# Fitting a nanobody to a bacterial toxin

The surface this nanobody covers is mostly helical, with a neighbouring strand, and it mixes hydrophobic side chains with charged ones. It belongs to a toxin from a Gammaproteobacteria bacterium.

Target sequence: MKGDGGGDQGDGKGESRSVKWRITVPARRDLAGIWPYTQLRWNAGQADRYLDLLTARIVWLAGNKNLWIVRDDIRDGLFCYGEGRHRIFFTETSGVLTVVRVLHERMDIKRYVK

Starting nanobody: QVQLVESGGGLVQAGGSLTLSCVASGRTSGLRGMGWFRQAPGKEREFVAAIRRSDGSTNYADSVKGRFTISRDDAKNTVYLQMNSLKPEETAVYYCAAVKVPLGAFSADEVDYWGQGTQVTVSS

The predicted pose of the binder on its target:
């Protein structure tokens, strides 16, 4: 999906942000799956806060390119950033940050990022 | 395993007001955002408004900002859309939408569950 995940960034215009980002279907599924796992371990309120932190980090990364961690060792053009117990994997093309996966820090990155 | 049921649609004269309601039932605990879309005849379904569960923050389409207000009642698993100063071009089927991953305003393809829709007709 392209440009639509940047809804806060420009679709509604009332609260638009100056940066562009989107989230792929696999990454959206990754994020959706984190909530029930976290809720079972902690509680619904903490799960909400953690998921909000992860999603806010994605928006924040779009405006902070100097903080992106290069992972060309895994795949050309891949970047990552760690938040909590997860790592956000993303690429950038023409000023649009694309989140490709959100994986738990203990997962084998090369198996799940291609 | 989630059902969304809209109510409150109907016929109203231009300049009038309506309140739409959407009740969520089933496994609703993971639904972190709710909102409204609308689809006018011959057009694609478009975003109207959304509200995030965690902090109550809201997002609106520019075309409705200042006239529409989204709110919720967590105890009833219900979201409301107050529509004021309605225009004939706002005639559409209004759909309740729920998402597991709210990222502010969201596109139709990010919606996890849809309601059946409720017709709003604004006469001139």
């Amino acid at each position: 999906m392209k440009g639509d995940g940047g809804g806060d960034q420009g679709d509604g215009k009332g609260e638009s942000r100056s940066v562009k980002w989107r989230i792929t279907v696999p990454a959206r599924r990754d994020l959706a799956g984190i909530w029930p796992y976290t809720q079972l371990r902690w509680n619904a309120g903490q799960a909400d806060r953690y998921l909000d932190l992860l999603t806010a980090r994605i928006v924040w990364l779009a405006g902070n390119k100097n903080l992106w961690i290069v992972r060309d060792d895994i795949r050309d053009g891949l970047f990552c950033y760690g938040e909590g117990r997860h790592r956000i994997f993303f690429t950038e093309t023409s000023g649009v940050l694309t989140v490709v996966r959100v994986l738990h820090e203990r997962m084998d990155i090369k198996r799940y990022v291609k | 395993q989630v059902q969304l049921v809209e109510s409150g649609g109907g016929l109203v004269q231009a300049g009038g007001s309506l309140t739409l309601s959407c009740v969520a039932s089933g496994r609703t605990s993971g639904l972190r955002g709710m909102g409204w879309f609308r689809q006018a005849p011959g057009k694609e379904r478009e975003f109207v408004a959304a509200i995030r569960r965690s902090d109550g923050s809201t997002n609106y389409a520019d075309s409705v900002k200042g006239r529409f207000t989204i709110s919720r009642d967590d105890a009833k698993n219900t979201v409301y859309l107050q529509m004021n100063s309605l225009k004939p071009e706002e005639t559409a089927v209004y759909y309740c939408a729920a998402v597991k991953v709210p990222l502010g305003a969201f596109s139709a393809d990010e919606v996890d569950y849809w309601g059946q829709g409720t017709q709003v007709t604004v006469s001139s």

All structures and binding effects here come from prediction, and none was measured at the bench. Numbering is sequential along each chain, without an antibody scheme. Each mutant is built on and compared with the template, the best design so far.

## S54H

Q: Binder S54, in CDR2, rests against target D48 and hydrogen-bonds to target D52. What does histidine do here?

A: Computed binding goes down. H54 keeps the hydrogen bond and touches both aspartates, while binder R32 gains a salt bridge to target D48. The nanobody shifts, perhaps to make room for the ring.

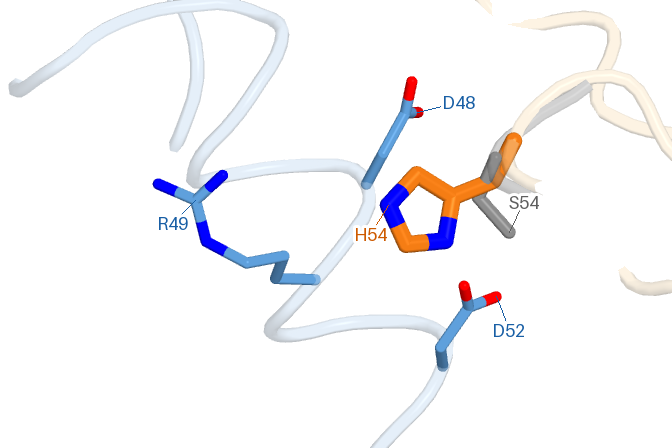
S54H beside target D48, R49 and D52, with the old side chain gray, the new one orange and target residues blue. Only one of the repeated predictions is pictured each time, with dashes for its possible hydrogen bonds; some don't hold up in repeat predictions, and the text doesn't count them.

## V101I and D109N

Q: In CDR3, binder V101 touches target R28, L31 and A32, with a backbone hydrogen bond to that arginine. Binder D109 touches target M1. How do isoleucine and asparagine compare?

A: The mutant is expected to be a weaker binder. The pose moves, I101 loses the hydrogen bond, and both it and binder K100 leave target A32. N109 has no lasting partner. Either mutation could be responsible.

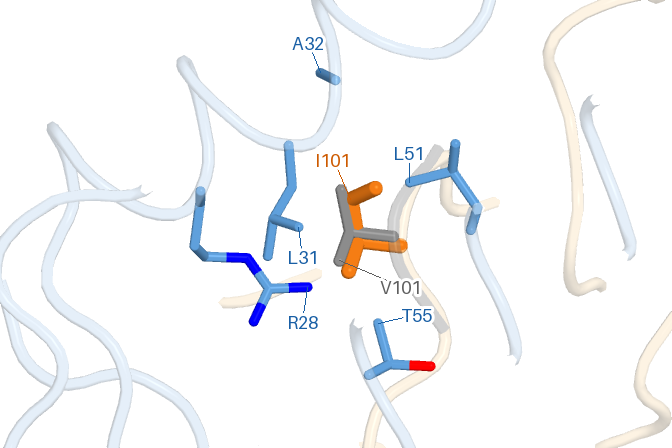
V101I among target R28, L31 and A32.

## E110N

Q: Binder E110, in CDR3, lies against target R28 and makes a backbone hydrogen bond to it. What follows from a shorter, neutral asparagine?

A: Computed binding goes up, and E110N enters the template. N110 still touches target R28, without the hydrogen bond. As the nanobody resettles, binder R32 switches its salt bridge from target D52 to D48, binder R53 loses its bridge, and binder D55 nears the like-charged target D52. These contacts do not readily explain the gain.

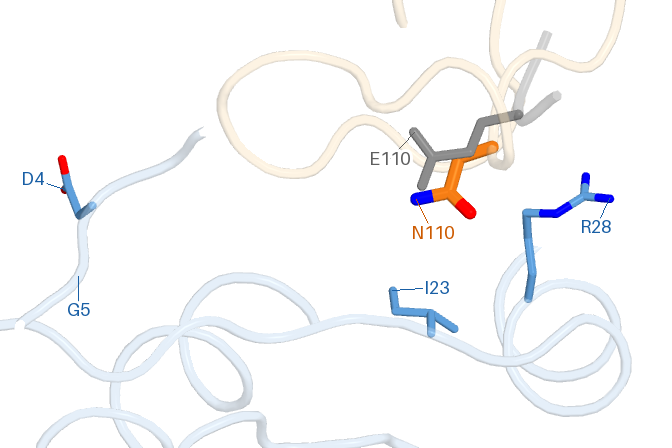
E110N near target D4, I23 and R28.

## P102H and N110E

Q: Binder P102, in CDR3, only grazes target L51 and T55, while binder N110 touches target R28. What if the proline becomes histidine and glutamate returns at 110?

A: Computed binding falls sharply. In a shifted pose, E110 regains its backbone hydrogen bond and binder R53 its bridge to target D48, while H102 just brushes target T55. The reversal undoes an earlier gain, and losing proline may also loosen the loop.

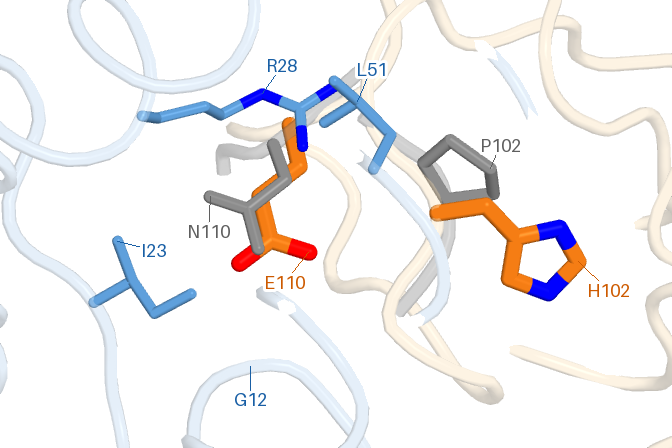
N110E and P102H with target I23, R28 and L51.

## G30E

Q: Binder G30, in CDR1, hardly reaches target W35. What does a glutamate side chain change?

A: Computed binding stays about level, so the template is unchanged. E30 lies against target W35 and P36, but the added contact seems to bring little by itself.

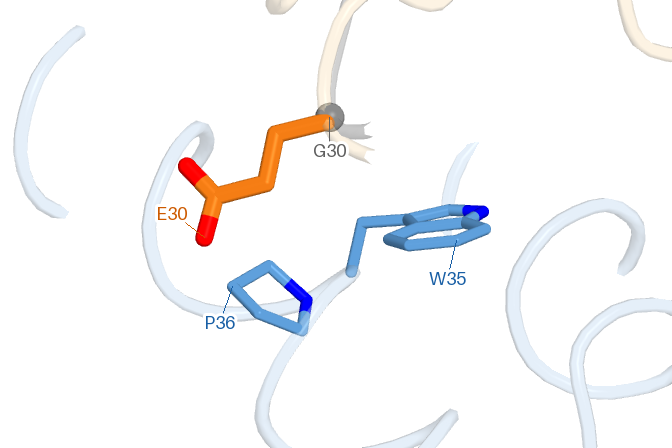
G30E beside target W35 and P36.

## G30N and R52W

Q: Binder G30 skims target W35, and binder R52, in CDR2, forms a salt bridge with target D52. How do asparagine at 30 and tryptophan at 52 fare?

A: A weaker binder is expected. N30 meets target W35, while W52 gives up the bridge and touches target K2. The pose changes: binder R32 and R53 gain bridges to the target's aspartates, but R32 leaves target W35. Losing the charge at 52 is a plausible cause, though it is not isolated.

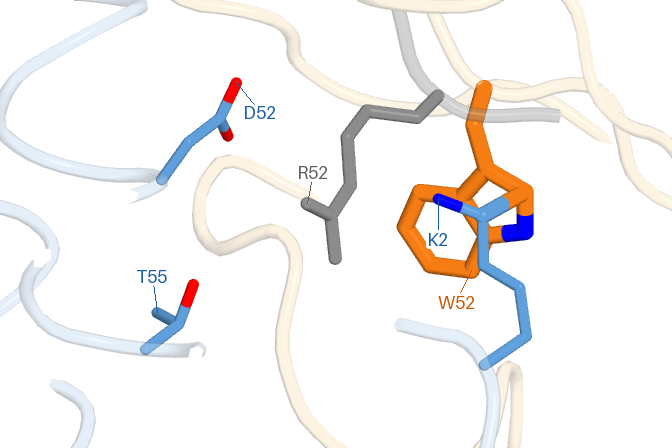
R52W with target K2, D52 and T55.

## S29L and L103I

Q: Binder S29, in CDR1, touches target W35. Binder L103, in CDR3, sits against target W21, I23 and T55. What happens with leucine at 29 and isoleucine at 103?

A: Computed binding rises, and both mutations join the template. L29 stays on target W35, and I103 extends the old contacts to target I58 and V59. Better hydrophobic fit at either site could account for the gain.

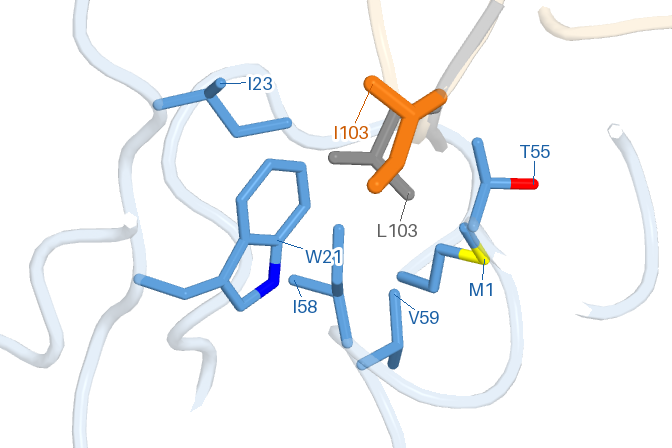
L103I among target W21, I23, T55, I58 and V59.

## G30E and I103F

Q: Binder G30 makes only glancing contact with target W35, and binder I103 spans target W21, I23, T55, I58 and V59. What comes of pairing glutamate at 30 with phenylalanine at 103?

A: This mutant is expected to be a stronger binder and becomes the template. The pose adjusts, E30 reaches target W35 and P36, and F103 keeps the same partners. The ring may suit this patch between strand and helix, but neither mutation is tested alone on this template.

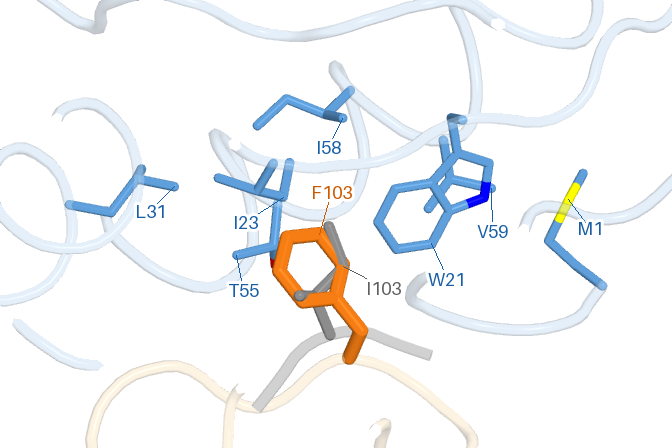
I103F with target W21, I23, L31, T55, I58 and V59.

## L29F

Q: Binder L29 leans on target W35. How does an aromatic ring compare?

A: Computed binding drops. F29 still touches the tryptophan, but the nanobody moves, suggesting that the larger, stiffer side chain is harder to accommodate.

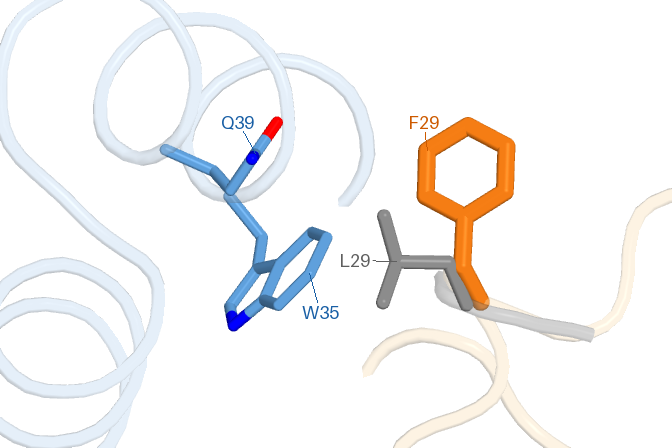
L29F beside target W35 and Q39.

## F103I and S107R

Q: Binder F103 covers the hydrophobic patch around target W21, and binder S107, also in CDR3, touches target D4. What do isoleucine and arginine do in their places?

A: Computed binding is essentially unchanged, and the template stays. I103 retains all of phenylalanine's partners. R107 leaves target D4 and approaches target R22, a like charge, as binder D55 does with target D52. Isoleucine appears workable at 103, although the two effects cannot be separated.

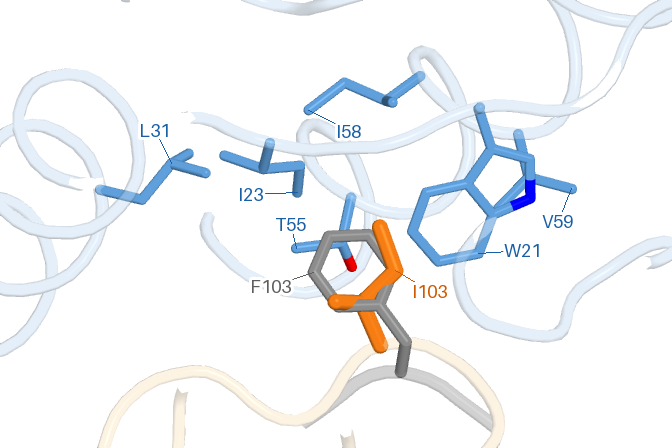
F103I among target W21, I23, T55, I58 and V59.

## P102Q and N110W

Q: Binder P102 lightly brushes target L51 and T55. In this template, binder N110 both touches and hydrogen-bonds to target R28. What about glutamine at 102 and tryptophan at 110?

A: A much weaker binder is expected. W110 spreads over target I23, V25 and R28, with a backbone hydrogen bond to the arginine, while Q102 scarcely meets target T55. The pose shifts, and binder F103 trades target V59 for L31. A change in loop shape may outweigh the added contact.

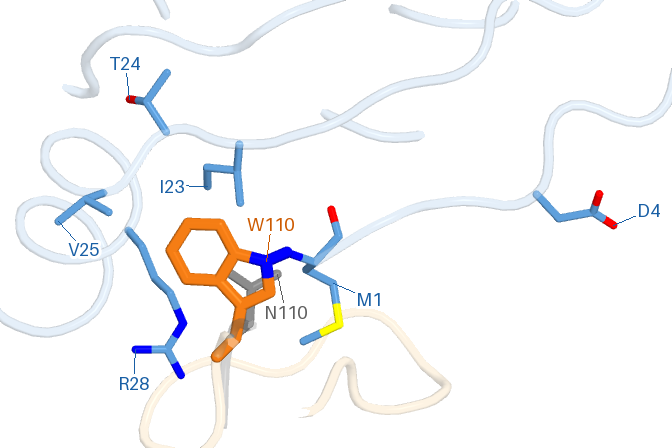
N110W with target I23, V25 and R28.

## F103Y

Q: Binder F103 contacts target W21, I23, T55, I58 and V59. Tyrosine adds a hydroxyl to its ring. What is the effect?

A: Computed binding goes down steeply. Y103 keeps target W21, I23 and T55 but loses I58 and V59. The polar hydroxyl probably fits poorly against these aliphatic side chains, which offer it no hydrogen bond.

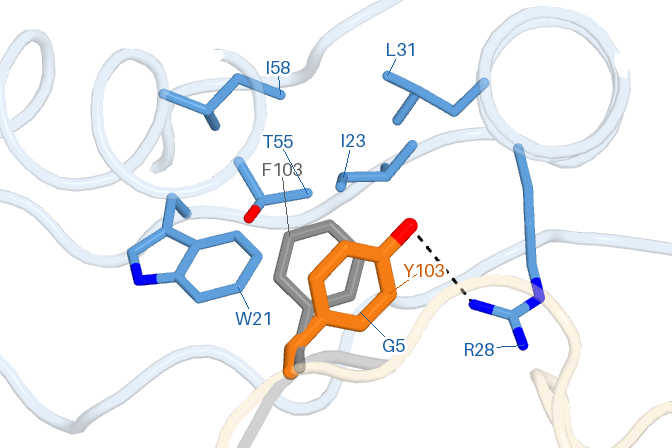
F103Y near target W21, I23, T55 and I58.

## V101M

Q: Binder V101 now rests on target L31 and A32, on a helix. How does the longer, flexible methionine behave?

A: Computed binding falls far below the template's, and the prediction cannot place the nanobody reliably. There are no new contacts to interpret, but together with the earlier isoleucine mutant this suggests limited room at 101.

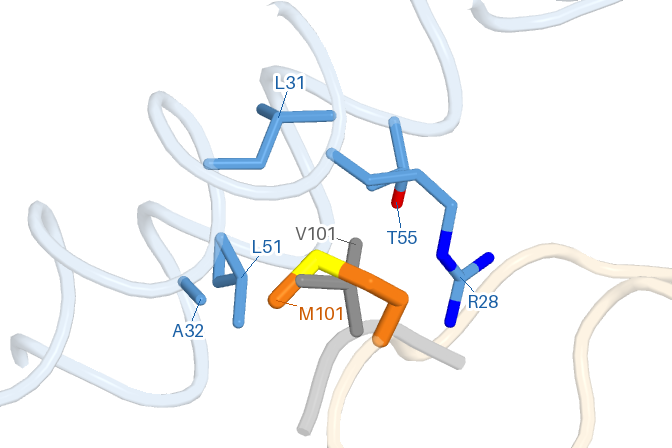
V101M with target R28, L31, A32, L51 and T55.

## R52Y and K100G

Q: Binder R52 pairs its charge with target D52, and binder K100, in CDR3, touches target A32. What if they become tyrosine and glycine?

A: The mutant is expected to be a far weaker binder, with no dependable binding arrangement. Tyrosine cannot form the salt bridge, and glycine removes a side chain while freeing the backbone, so either could contribute.

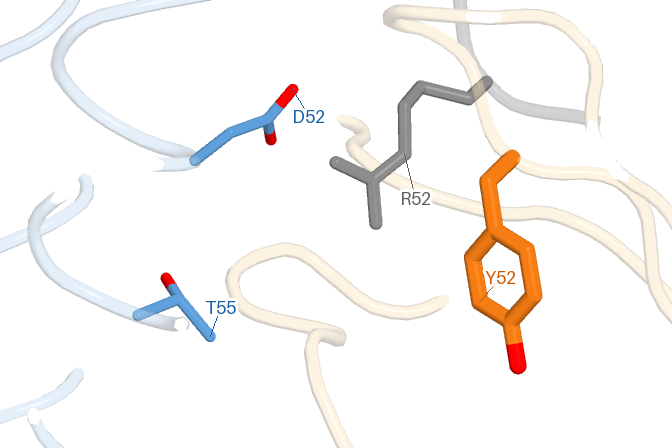
R52Y beside target D52 and T55.

## R32K and P102V

Q: Binder R32, in CDR1, lies on target W35 and bridges to target D48, while binder P102 skims target L51 and T55. How do lysine and valine perform?

A: Computed binding goes down. K32 touches target W35 and L51 without the bridge, and binder L29 and E30 lose their target contacts. V102 gains a backbone hydrogen bond to target T55, and binder R53 bridges to target D48. The loss of CDR1 packing may outweigh these additions, whichever mutation causes it.

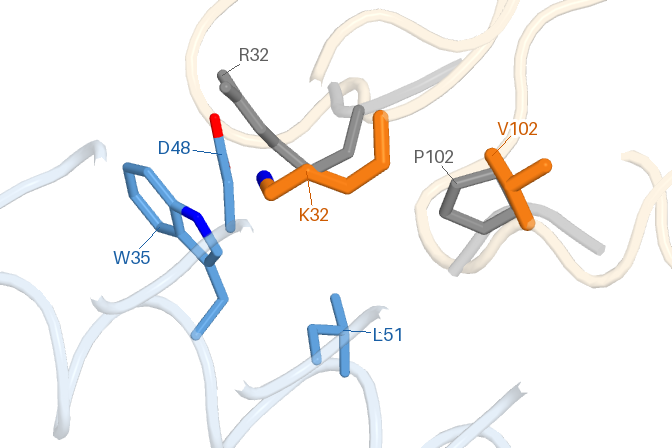
R32K and P102V with target W35, D48 and L51.

## P102R and A105T

Q: Binder P102 has faint contact with target L51 and T55, and binder A105, also in CDR3, has no consistent partner. What do arginine and threonine bring?

A: Computed binding drops heavily, and no trustworthy pose emerges. Every mutant replacing P102 has fared worse, hinting that proline shapes the loop, though each also carries a second mutation.

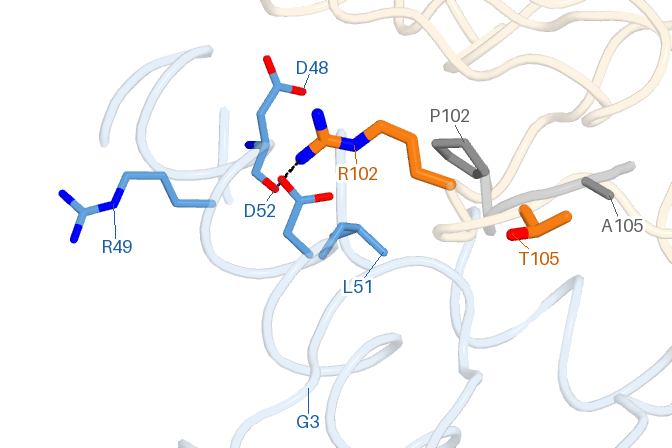
P102R and A105T near target D48, R49, L51 and D52.

## N110P

Q: Binder N110 sits against target R28 and hydrogen-bonds to it. What does proline do in this spot?

A: It is expected to give a weaker binder. P110 touches the arginine without the hydrogen bond. As the pose moves, binder D112 loses its salt bridge to target R28 and binder F103 leaves target V59. Proline's restricted backbone may disturb the rest of CDR3.

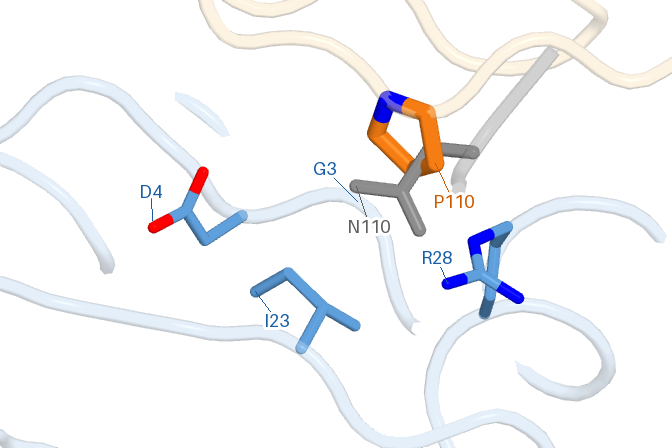
N110P with target D4, I23 and R28.

## What this target wants from a binder

The best design carries S29L, G30E, L103F and E110N. It is expected to be a much stronger binder than the start, and its interface is predicted with confidence.

Final nanobody: QVQLVESGGGLVQAGGSLTLSCVASGRTLELRGMGWFRQAPGKEREFVAAIRRSDGSTNYADSVKGRFTISRDDAKNTVYLQMNSLKPEETAVYYCAAVKVPFGAFSADNVDYWGQGTQVTVSS

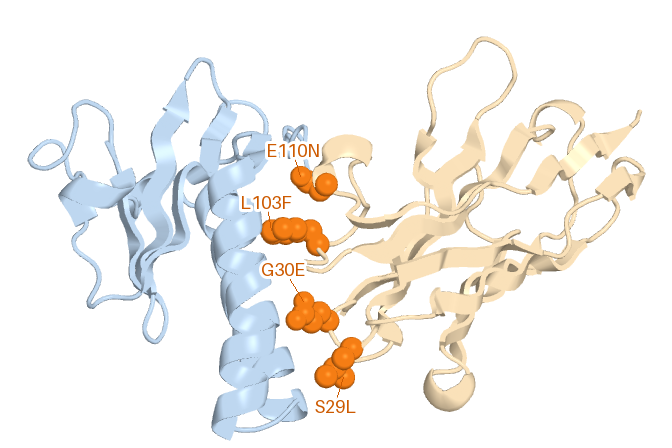
The final complex, with the target pale blue, the binder pale orange and side chains that differ from the start as orange spheres.

The predictions favor a hydrophobic side chain at binder 103, covering target W21, I23, T55, I58 and V59. Phenylalanine serves, isoleucine appears workable, and tyrosine is strongly disfavored. Nearby, they favor a compact valine at 101 against target L31 and A32 and, less certainly, keeping binder K100 and P102. Target R28 is best met by neutral asparagine at binder 110, with binder D112 supplying the opposite charge.

Around target W35, the favored arrangement is binder L29, E30 and R32, although glutamate alone makes little difference. The target's acidic D48 and D52 pair with binder R32 and R52 respectively, and the small binder S54 adds a hydrogen bond. The case for those arginines rests on double mutants.

The predictions argue against extra bulk at binder 54 and 101, phenylalanine at 29 and proline at 110. Added contact alone is a poor guide, since a side chain can touch more of the target while computed binding stays level or goes down.